The target is a 3'-5' exonuclease from Sporomusaceae.

Target sequence: MEFVAIDFETANRDASSACALGLAIVKGGKITAKHHWLIRPPQDYFRADFTDIHGITAAAVRNCPSFKEIWPEVKPFLEGACLVAHNARFDRSVLQASLEHYGLALPAKSFFVCTLELSRHTWKLPKNNLAAVANYLDLPLQHHQAESDALACAGILLRAADYWQCTSIEGLIDKTGLRRIL

Starting minibinder sequence: QDLLSDDDDEEMEELYEKAKNNPDEYMAAIKQRLREYRRLIRSGQLSPEEQRRGQRLFRKTFFLYQKLRKYYDDDDEEEEELEREAERYRRAQQ

The predicted pose of the binder on its target:
């Protein structure tokens, strides 16, 4: 079982406004590394409701690198990877918009899978937001923290893989009908 | 007509403040706004400038919906259709 769990936080309603990125690297069915970047968004505009969610302010990232500046470090983790996120269409849209904004190429042969969709297929919970699933599975969560959220997504996928008795992403997709999000 | 206003970020923040202790109400209001944008865009009654503005506001509002869905509640069956609509509008602005 090999994949990269990913979580973005954003400053505003523009999909290119990433202000934090968290990764959890999974190899051999185990979390082997974790990474976190604070990111300076293209504009110095943070919505109050987003800051209430993730605690990141314009002041906190004013002197941080932009997405373009961190991309050489981030890109090797994403090339050819199965990217795992809770509500993965959101994180896919942030990645796509950030790359387009800075004129950067998409990672080759990568795709997303969604732990929100996976949890719906696996445990039949009344709510499948990240906190609800993490609480049901007794996974640690410092919610709205990009690294912690990425770690929780990795945990959700690994626990679902155990439930379905799968040792690979392809096997899990085949058993659950989970969509590949390109 | 105020639906196509350029000041909708302030309106959306006001909606958040009114509904922040009731996530279900907030999510429902956002989805209703997406339906209203789609209805106007598909009406055939918008000028080209209003059409472009409506499509941009749909995309911004759908992005907000996707962000909040991760944290407050899960999606219903409508999400994939709304995603295709947002992607159509993104391509139209290329």
């Amino acid at each position: 079982m090999e994949f990269v769990a990913i979580d973005f936080e954003t400053a505003n309603r523009d999909a290119s406004s990433a202000c934090a990125l968290g990764l959890a690297i999974v190899k051999g069915g185990k979390i082997t590394a974790k990474h976190h970047w604070l990111i300076r968004p293209p504009q110095d505009y943070f919505r109050a409701d987003f800051t209430d969610i993730h605690g990141i302010t314009a002041a906190a990232v004013r002197n941080c690198p932009s997405f373009k500046e961190i991309w050489p470090e981030v890109k090797p983790f994403l090339e050819g990877a199965c990217l795992v996120a809770h509500n993965a269409r959101f994180d896919r849209s942030v990645l796509q918009a950030s790359l387009e904004h800075y004129g950067l190429a998409l990672p080759a042969k990568s795709f997303f899978v969604c732990t929100l969709e996976l949890s719906r297929h696996t445990w039949k919970l009344p709510k499948n937001n990240l906190a609800a699933v993490a609480n049901y599975l007794d996974l640690p969560l410092q919610h709205h923290q990009a690294e912690s959220d990425a770690l929780a997504c990795a945990g959700i996928l690994l626990r679902a893989a155990d439930y379905w008795q799968c040792t690979s992403i392809e096997g899990l997709i085949d058993k659950t009908g989970l969509r590949r999000i390109l | 007509q105020d639906l196509l206003s350029d000041d909708d970020d302030e309106e959306m923040e006001e909606l958040y403040e009114k509904a922040k202790n009731n996530p279900d109400e907030y999510m429902a209001a956002i989805k209703q706004r997406l339906r209203e944008y789609r209805r106007l865009i598909r009406s055939g009654q918008l000028s080209p400038e209003e059409q472009r503005r409506g499509q941009r506001l749909f995309r911004k509002t759908f992005f907000l919906y996707q962000k909040l869905r991760k944290y407050y509640d899960d999606d219903d069956e409508e999400e994939e259709e709304l995603e295709r609509e947002a992607e159509r509008y993104r391509r139209a602005q290329q």

All structures and binding effects described here are computed predictions, not laboratory measurements.

## Round 1: F63G

With F63G, predicted affinity falls. Phe63, on the binder's third helix, nestles among target residues Thr10, Arg13, Asp14, Ala15, Phe90 and Val94, whereas glycine only grazes Phe90. Removing the ring probably costs buried surface, and glycine may also loosen the helix. The starting design remains the incumbent, the best design so far.

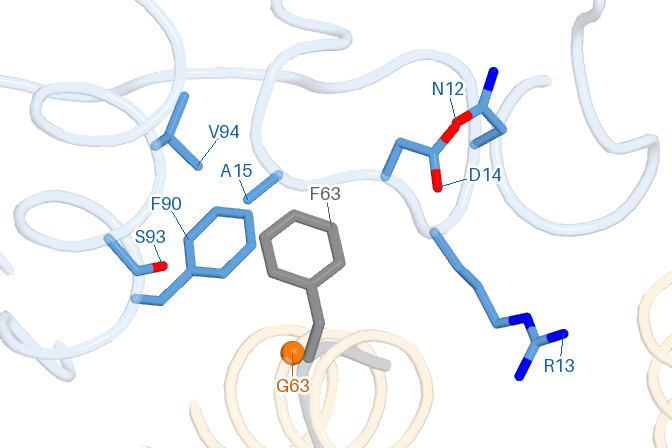
F63G, with the old side chain in gray, the new residue in orange and target residues, including Arg13, Phe90 and Val94, in blue. Here and below, any dashes link polar atoms that lie close in one sampled model; the discussion ignores those that don't recur across predictions.

## Round 2: K60Y+L64M

K60Y+L64M leaves predicted affinity about the same. On the third helix, Tyr60 keeps the lysine's contact with target Arg13 without its like charge. Binder Met64 touches target Arg13 and Phe50, as leucine does, and also reaches Arg47. These apparent gains bring no net benefit, and neither change is kept.

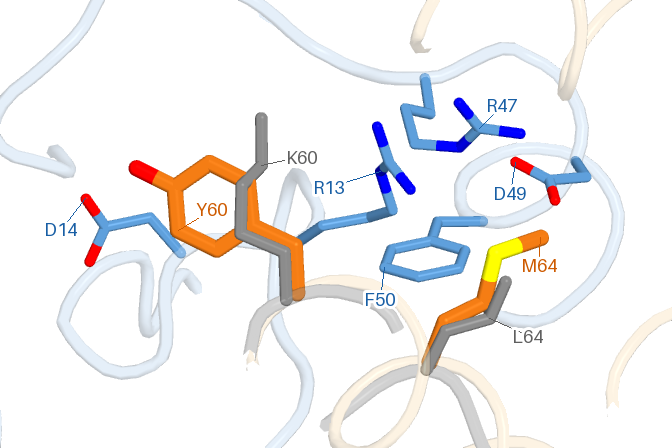
K60Y+L64M beside target Arg13, Arg47 and Phe50.

## Round 3: Y26F

Predicted affinity holds steady with Y26F. Tyr26, on the binder's second helix, hydrogen-bonds to target Asp49; phenylalanine lacks the hydroxyl and makes no lasting target contact. The bond seems to contribute little, perhaps because water can replace it. The incumbent stays.

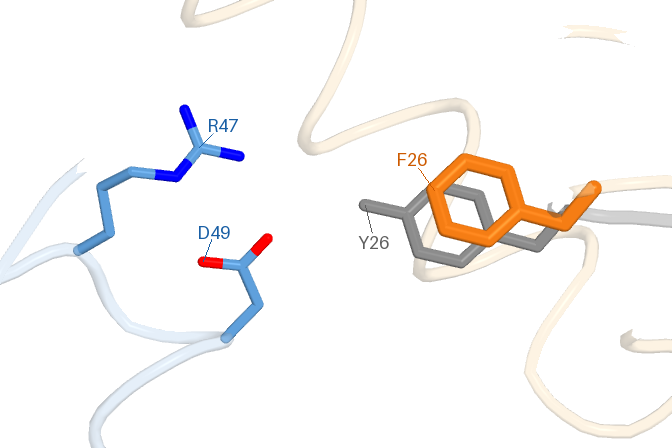
Y26F near target Arg47 and Asp49.

## Round 4: E13V+E79Y

E13V+E79Y makes predicted affinity rise, and this design becomes the incumbent. On the binder's first helix, Glu13 hydrogen-bonds to target Tyr45, while Val13 merely brushes target Arg47 and Asp49. On the fourth helix, Glu79 skims target Asn87, and Tyr79 adds only a light touch on target Arg89.

Elsewhere, binder Asp73 and Asp74 gain polar links to target Arg120, while some contact with Asn87 is lost. These shifts do not clearly explain the rise, and neither change can be credited alone.

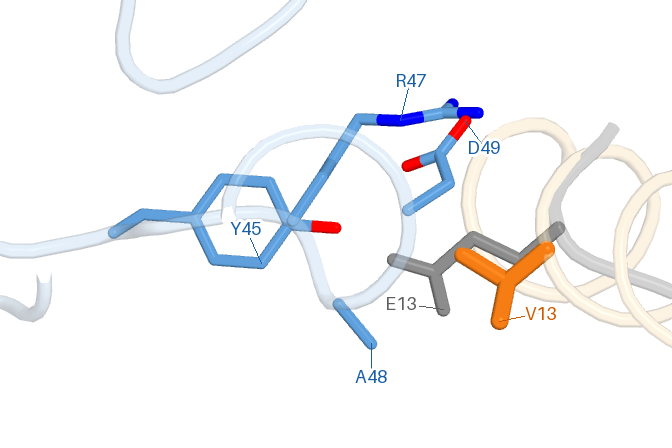
E13V with target Tyr45, Arg47 and Asp49.

## Round 5: K60M+F63W

After K60M+F63W, predicted affinity falls sharply. Binder Met60 still rests against target Arg13 but loses the salt bridge that the incumbent's Lys60 makes with target Asp14. Binder Trp63 reaches target Phe50 and hydrogen-bonds to target Ser93, giving up the phenylalanine's contacts with Asp14 and Val94. The larger ring may fit this site poorly, though the pairing leaves the cause uncertain. Both changes are discarded.

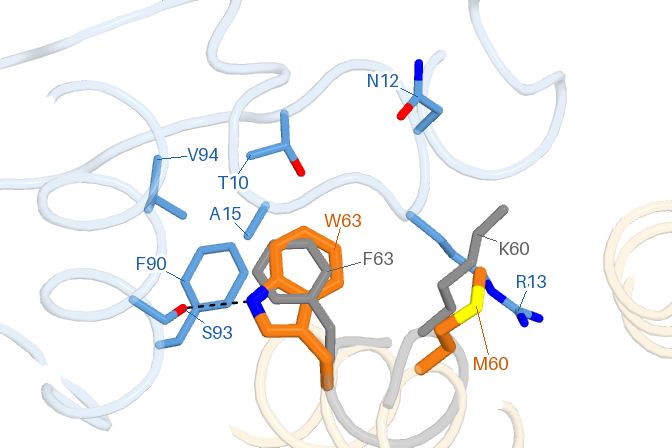
K60M+F63W among target Arg13, Phe90, Ser93 and Val94.

## Round 6: K67F

Predicted affinity rises with K67F. Lys67, on the binder's third helix, forms a salt bridge with target Glu9 and lies against target Phe50 and Phe90. Phenylalanine gives up the bridge, keeps both aromatic neighbours and extends to target Ile53 and His54. A broad nonpolar ring plausibly suits this largely hydrophobic patch better than a charge that is costly to bury. K67F joins the incumbent.

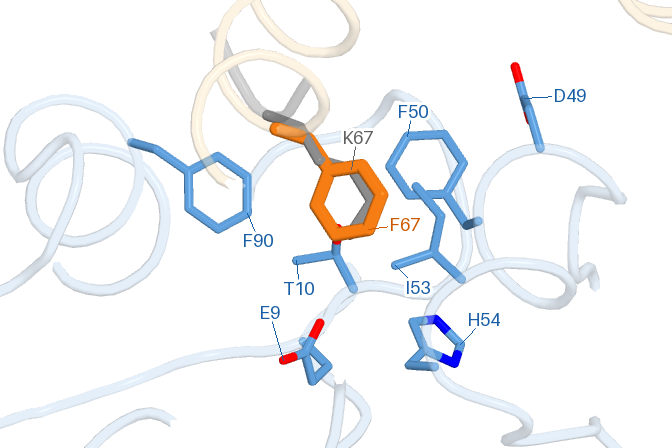
K67F amid target Glu9, Phe50, Ile53, His54 and Phe90.

## Round 7: D8E

D8E has no clear effect on predicted affinity. Either acid at this first-helix position forms a salt bridge with target Arg13, so the pairing appears to tolerate a longer side chain. The incumbent keeps Asp8.

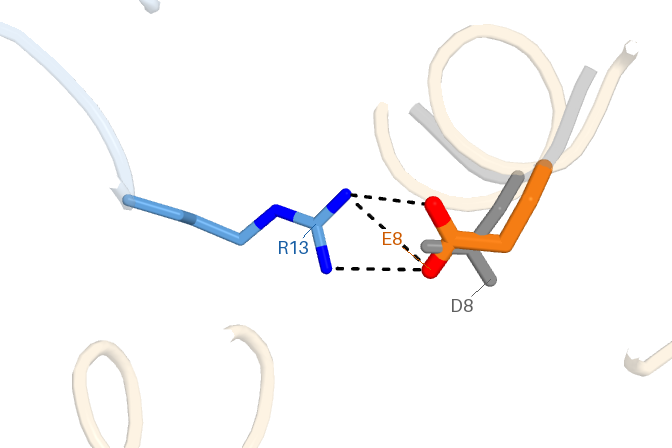
D8E next to target Arg13.

## Round 8: Q66S

With Q66S, predicted affinity stays level. Gln66, on the binder's third helix, touches target Phe90 and has a backbone hydrogen bond with target Asn87. Serine preserves both and adds a further hydrogen bond to Asn87, which may only repay the cost of displacing water. The change is not kept.

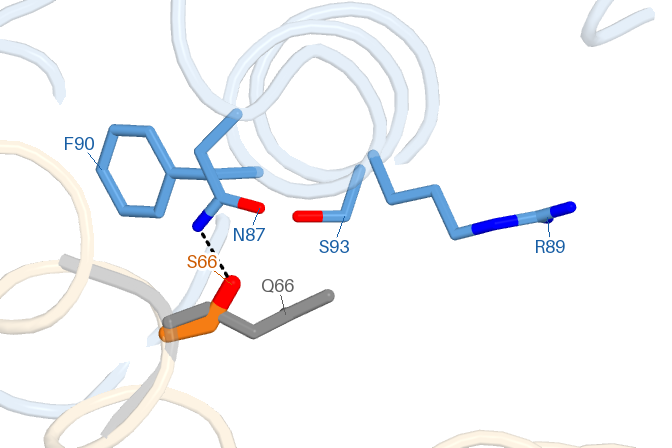
Q66S beside target Asn87 and Phe90.

## Round 9: D9E+D75S

Predicted affinity is essentially unchanged by D9E+D75S. On the first helix, binder Glu9 retains the aspartate's salt bridges to target Arg13 and Arg47 and its contacts with target Tyr45, losing a backbone hydrogen bond to Arg47. Binder position 75 lies in a loop and has no persistent target contact with either side chain. The chemistry at the interface is largely conserved, and the incumbent stands.

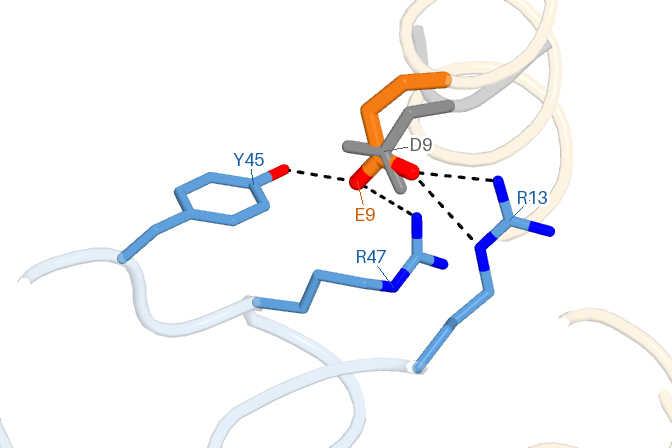
D9E with target Arg13, Tyr45 and Arg47.

## Round 10: K60I

K60I leaves predicted affinity about where it is. Binder Ile60 still leans on target Arg13, but sheds both the like-charge pairing with that residue and the salt bridge to target Asp14. The lost repulsion and lost attraction may roughly cancel. The incumbent retains Lys60.

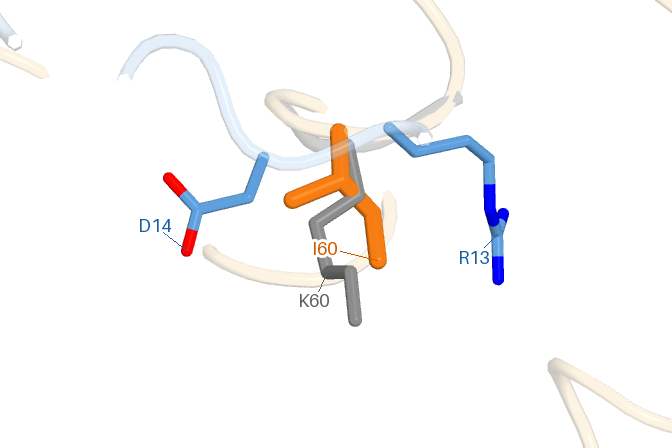
K60I alongside target Arg13 and Asp14.

## Round 11: E83L

E83L produces no real shift in predicted affinity. Glutamate and leucine at this fourth-helix position both lie against target Arg89. The incumbent's Glu83 makes no salt bridge to the target, which may be why its charge is dispensable. The change is set aside.

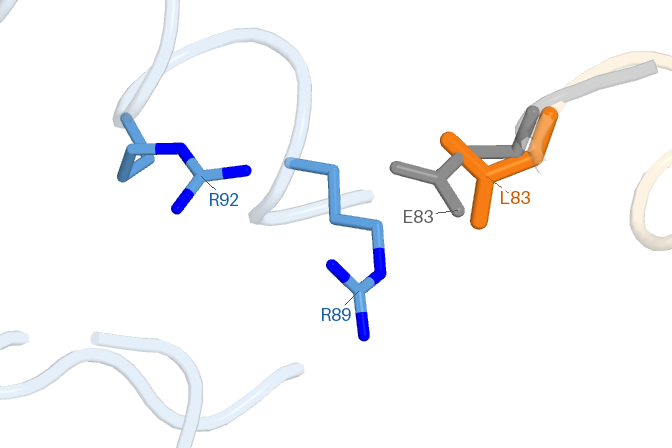
E83L near target Arg89 and Arg92.

## Round 12: Y16W+D73P

Predicted affinity remains similar after Y16W+D73P. On the first helix, binder Trp16 keeps the tyrosine's contacts with target Ala48, Asp49 and Asp52 and adds Ile53. In the loop, binder Pro73 touches target Lys127 and Asn129 but lacks the aspartate's salt bridge and hydrogen bond to them. Binder Asp8 and Asp9 also lose their bridges to target Arg13. Added packing may offset these polar losses; neither change is carried forward.

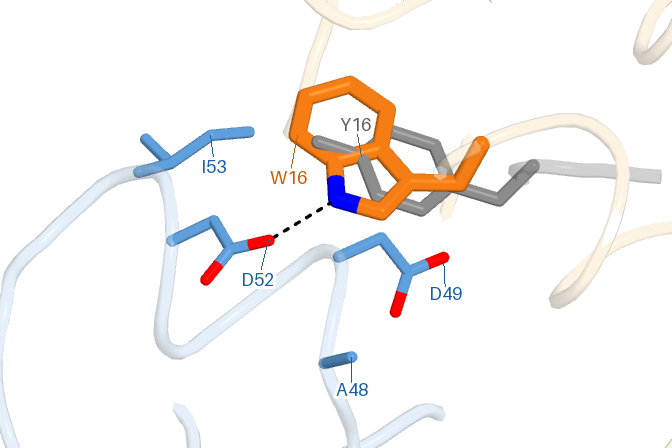
Y16W beside target Ala48, Asp49, Asp52 and Ile53.

## Round 13: Q66M

With Q66M, predicted affinity hardly moves. Binder Met66 maintains the backbone hydrogen bond with target Asn87 and the contact with target Phe90, and also reaches target Arg89. The extra nonpolar contact seems worth little here, and the incumbent keeps Gln66.

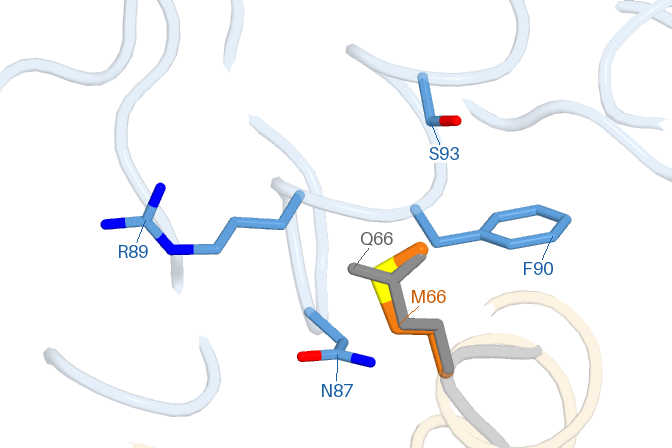
Q66M with target Asn87, Arg89 and Phe90.

## Round 14: F67V

F67V causes predicted affinity to fall. Binder Val67 still meets target Phe50 and Phe90 but no longer reaches Ile53 or His54, and nearby binder Lys70 loses its salt bridge to target Asp91. Lysine at position 67 also misses Ile53 and His54, which suggests that spanning the patch matters beyond simply being nonpolar. Phe67 stays in the incumbent.

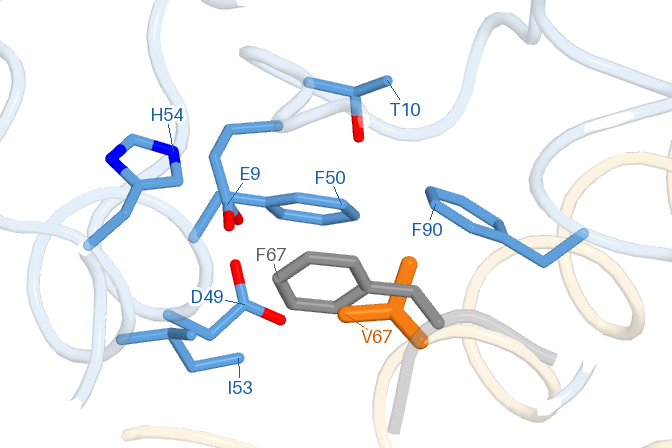
F67V amid target Phe50, Ile53, His54 and Phe90.

## Round 15: K60R+Q66L

Predicted affinity shows little response to K60R+Q66L. Binder Arg60 reproduces the lysine's mixed situation, bridging to target Asp14 while sitting close to the target's positive Arg13. Binder Leu66 behaves like methionine, retaining contact with target Asn87 and Phe90 and adding Arg89. Neither change is adopted.

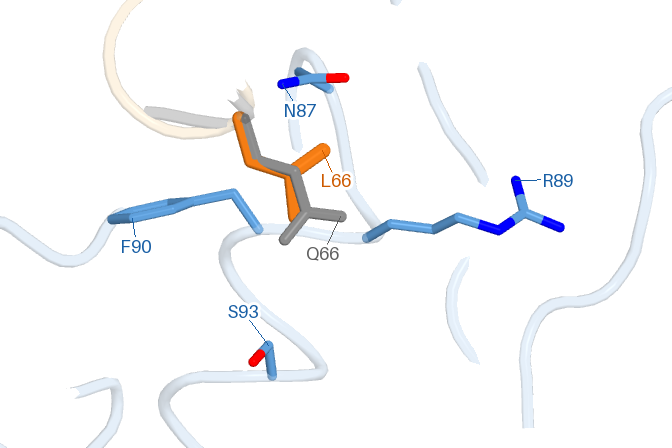
Q66L near target Asn87, Arg89 and Phe90.

## What this target wants

The best design is the incumbent from round 6, carrying E13V+K67F+E79Y. Its predicted affinity is far above that of the start, and its interface is modelled with confidence.

Final sequence: QDLLSDDDDEEMVELYEKAKNNPDEYMAAIKQRLREYRRLIRSGQLSPEEQRRGQRLFRKTFFLYQFLRKYYDDDDEEYEELEREAERYRRAQQ

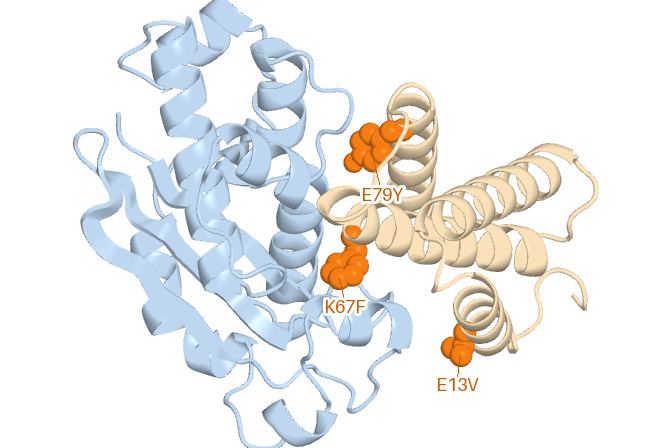
The whole final complex, with the target in pale blue, the binder in pale orange and side chains that differ from the start as orange spheres.

The predictions favor a binder anchored by phenylalanines at positions 63 and 67 of its third helix, both against target Phe90. Phe63 occupies the site lined by target Thr10, Ala15 and Val94, and Phe67 extends across target Phe50, Ile53 and His54. The predictions also favor keeping binder Val13 and Tyr79 together, although their separate roles are unresolved.

Polar contacts surround these anchors in the model. Binder Asp8 and Asp9 pair with target Arg13, binder Lys70 pairs with target Asp7 and Asp91, and binder Tyr71 hydrogen-bonds to target Glu9 and Asp149. Either acid serves at binder positions 8 and 9, while positions 70 and 71 are untested. Binder positions 60 and 66 accept varied side chains, and the substitutions at 16, 26, 73, 75 and 83 offer no predicted gain.

The predictions argue against glycine at 63 and against lysine or valine at 67. Tryptophan at 63 is also suspect: it is tested only alongside K60M, but the tolerance of position 60 points toward the larger ring as the problem. Overall, they favor well-fitted aromatic rings at the anchors over extra contacts around them.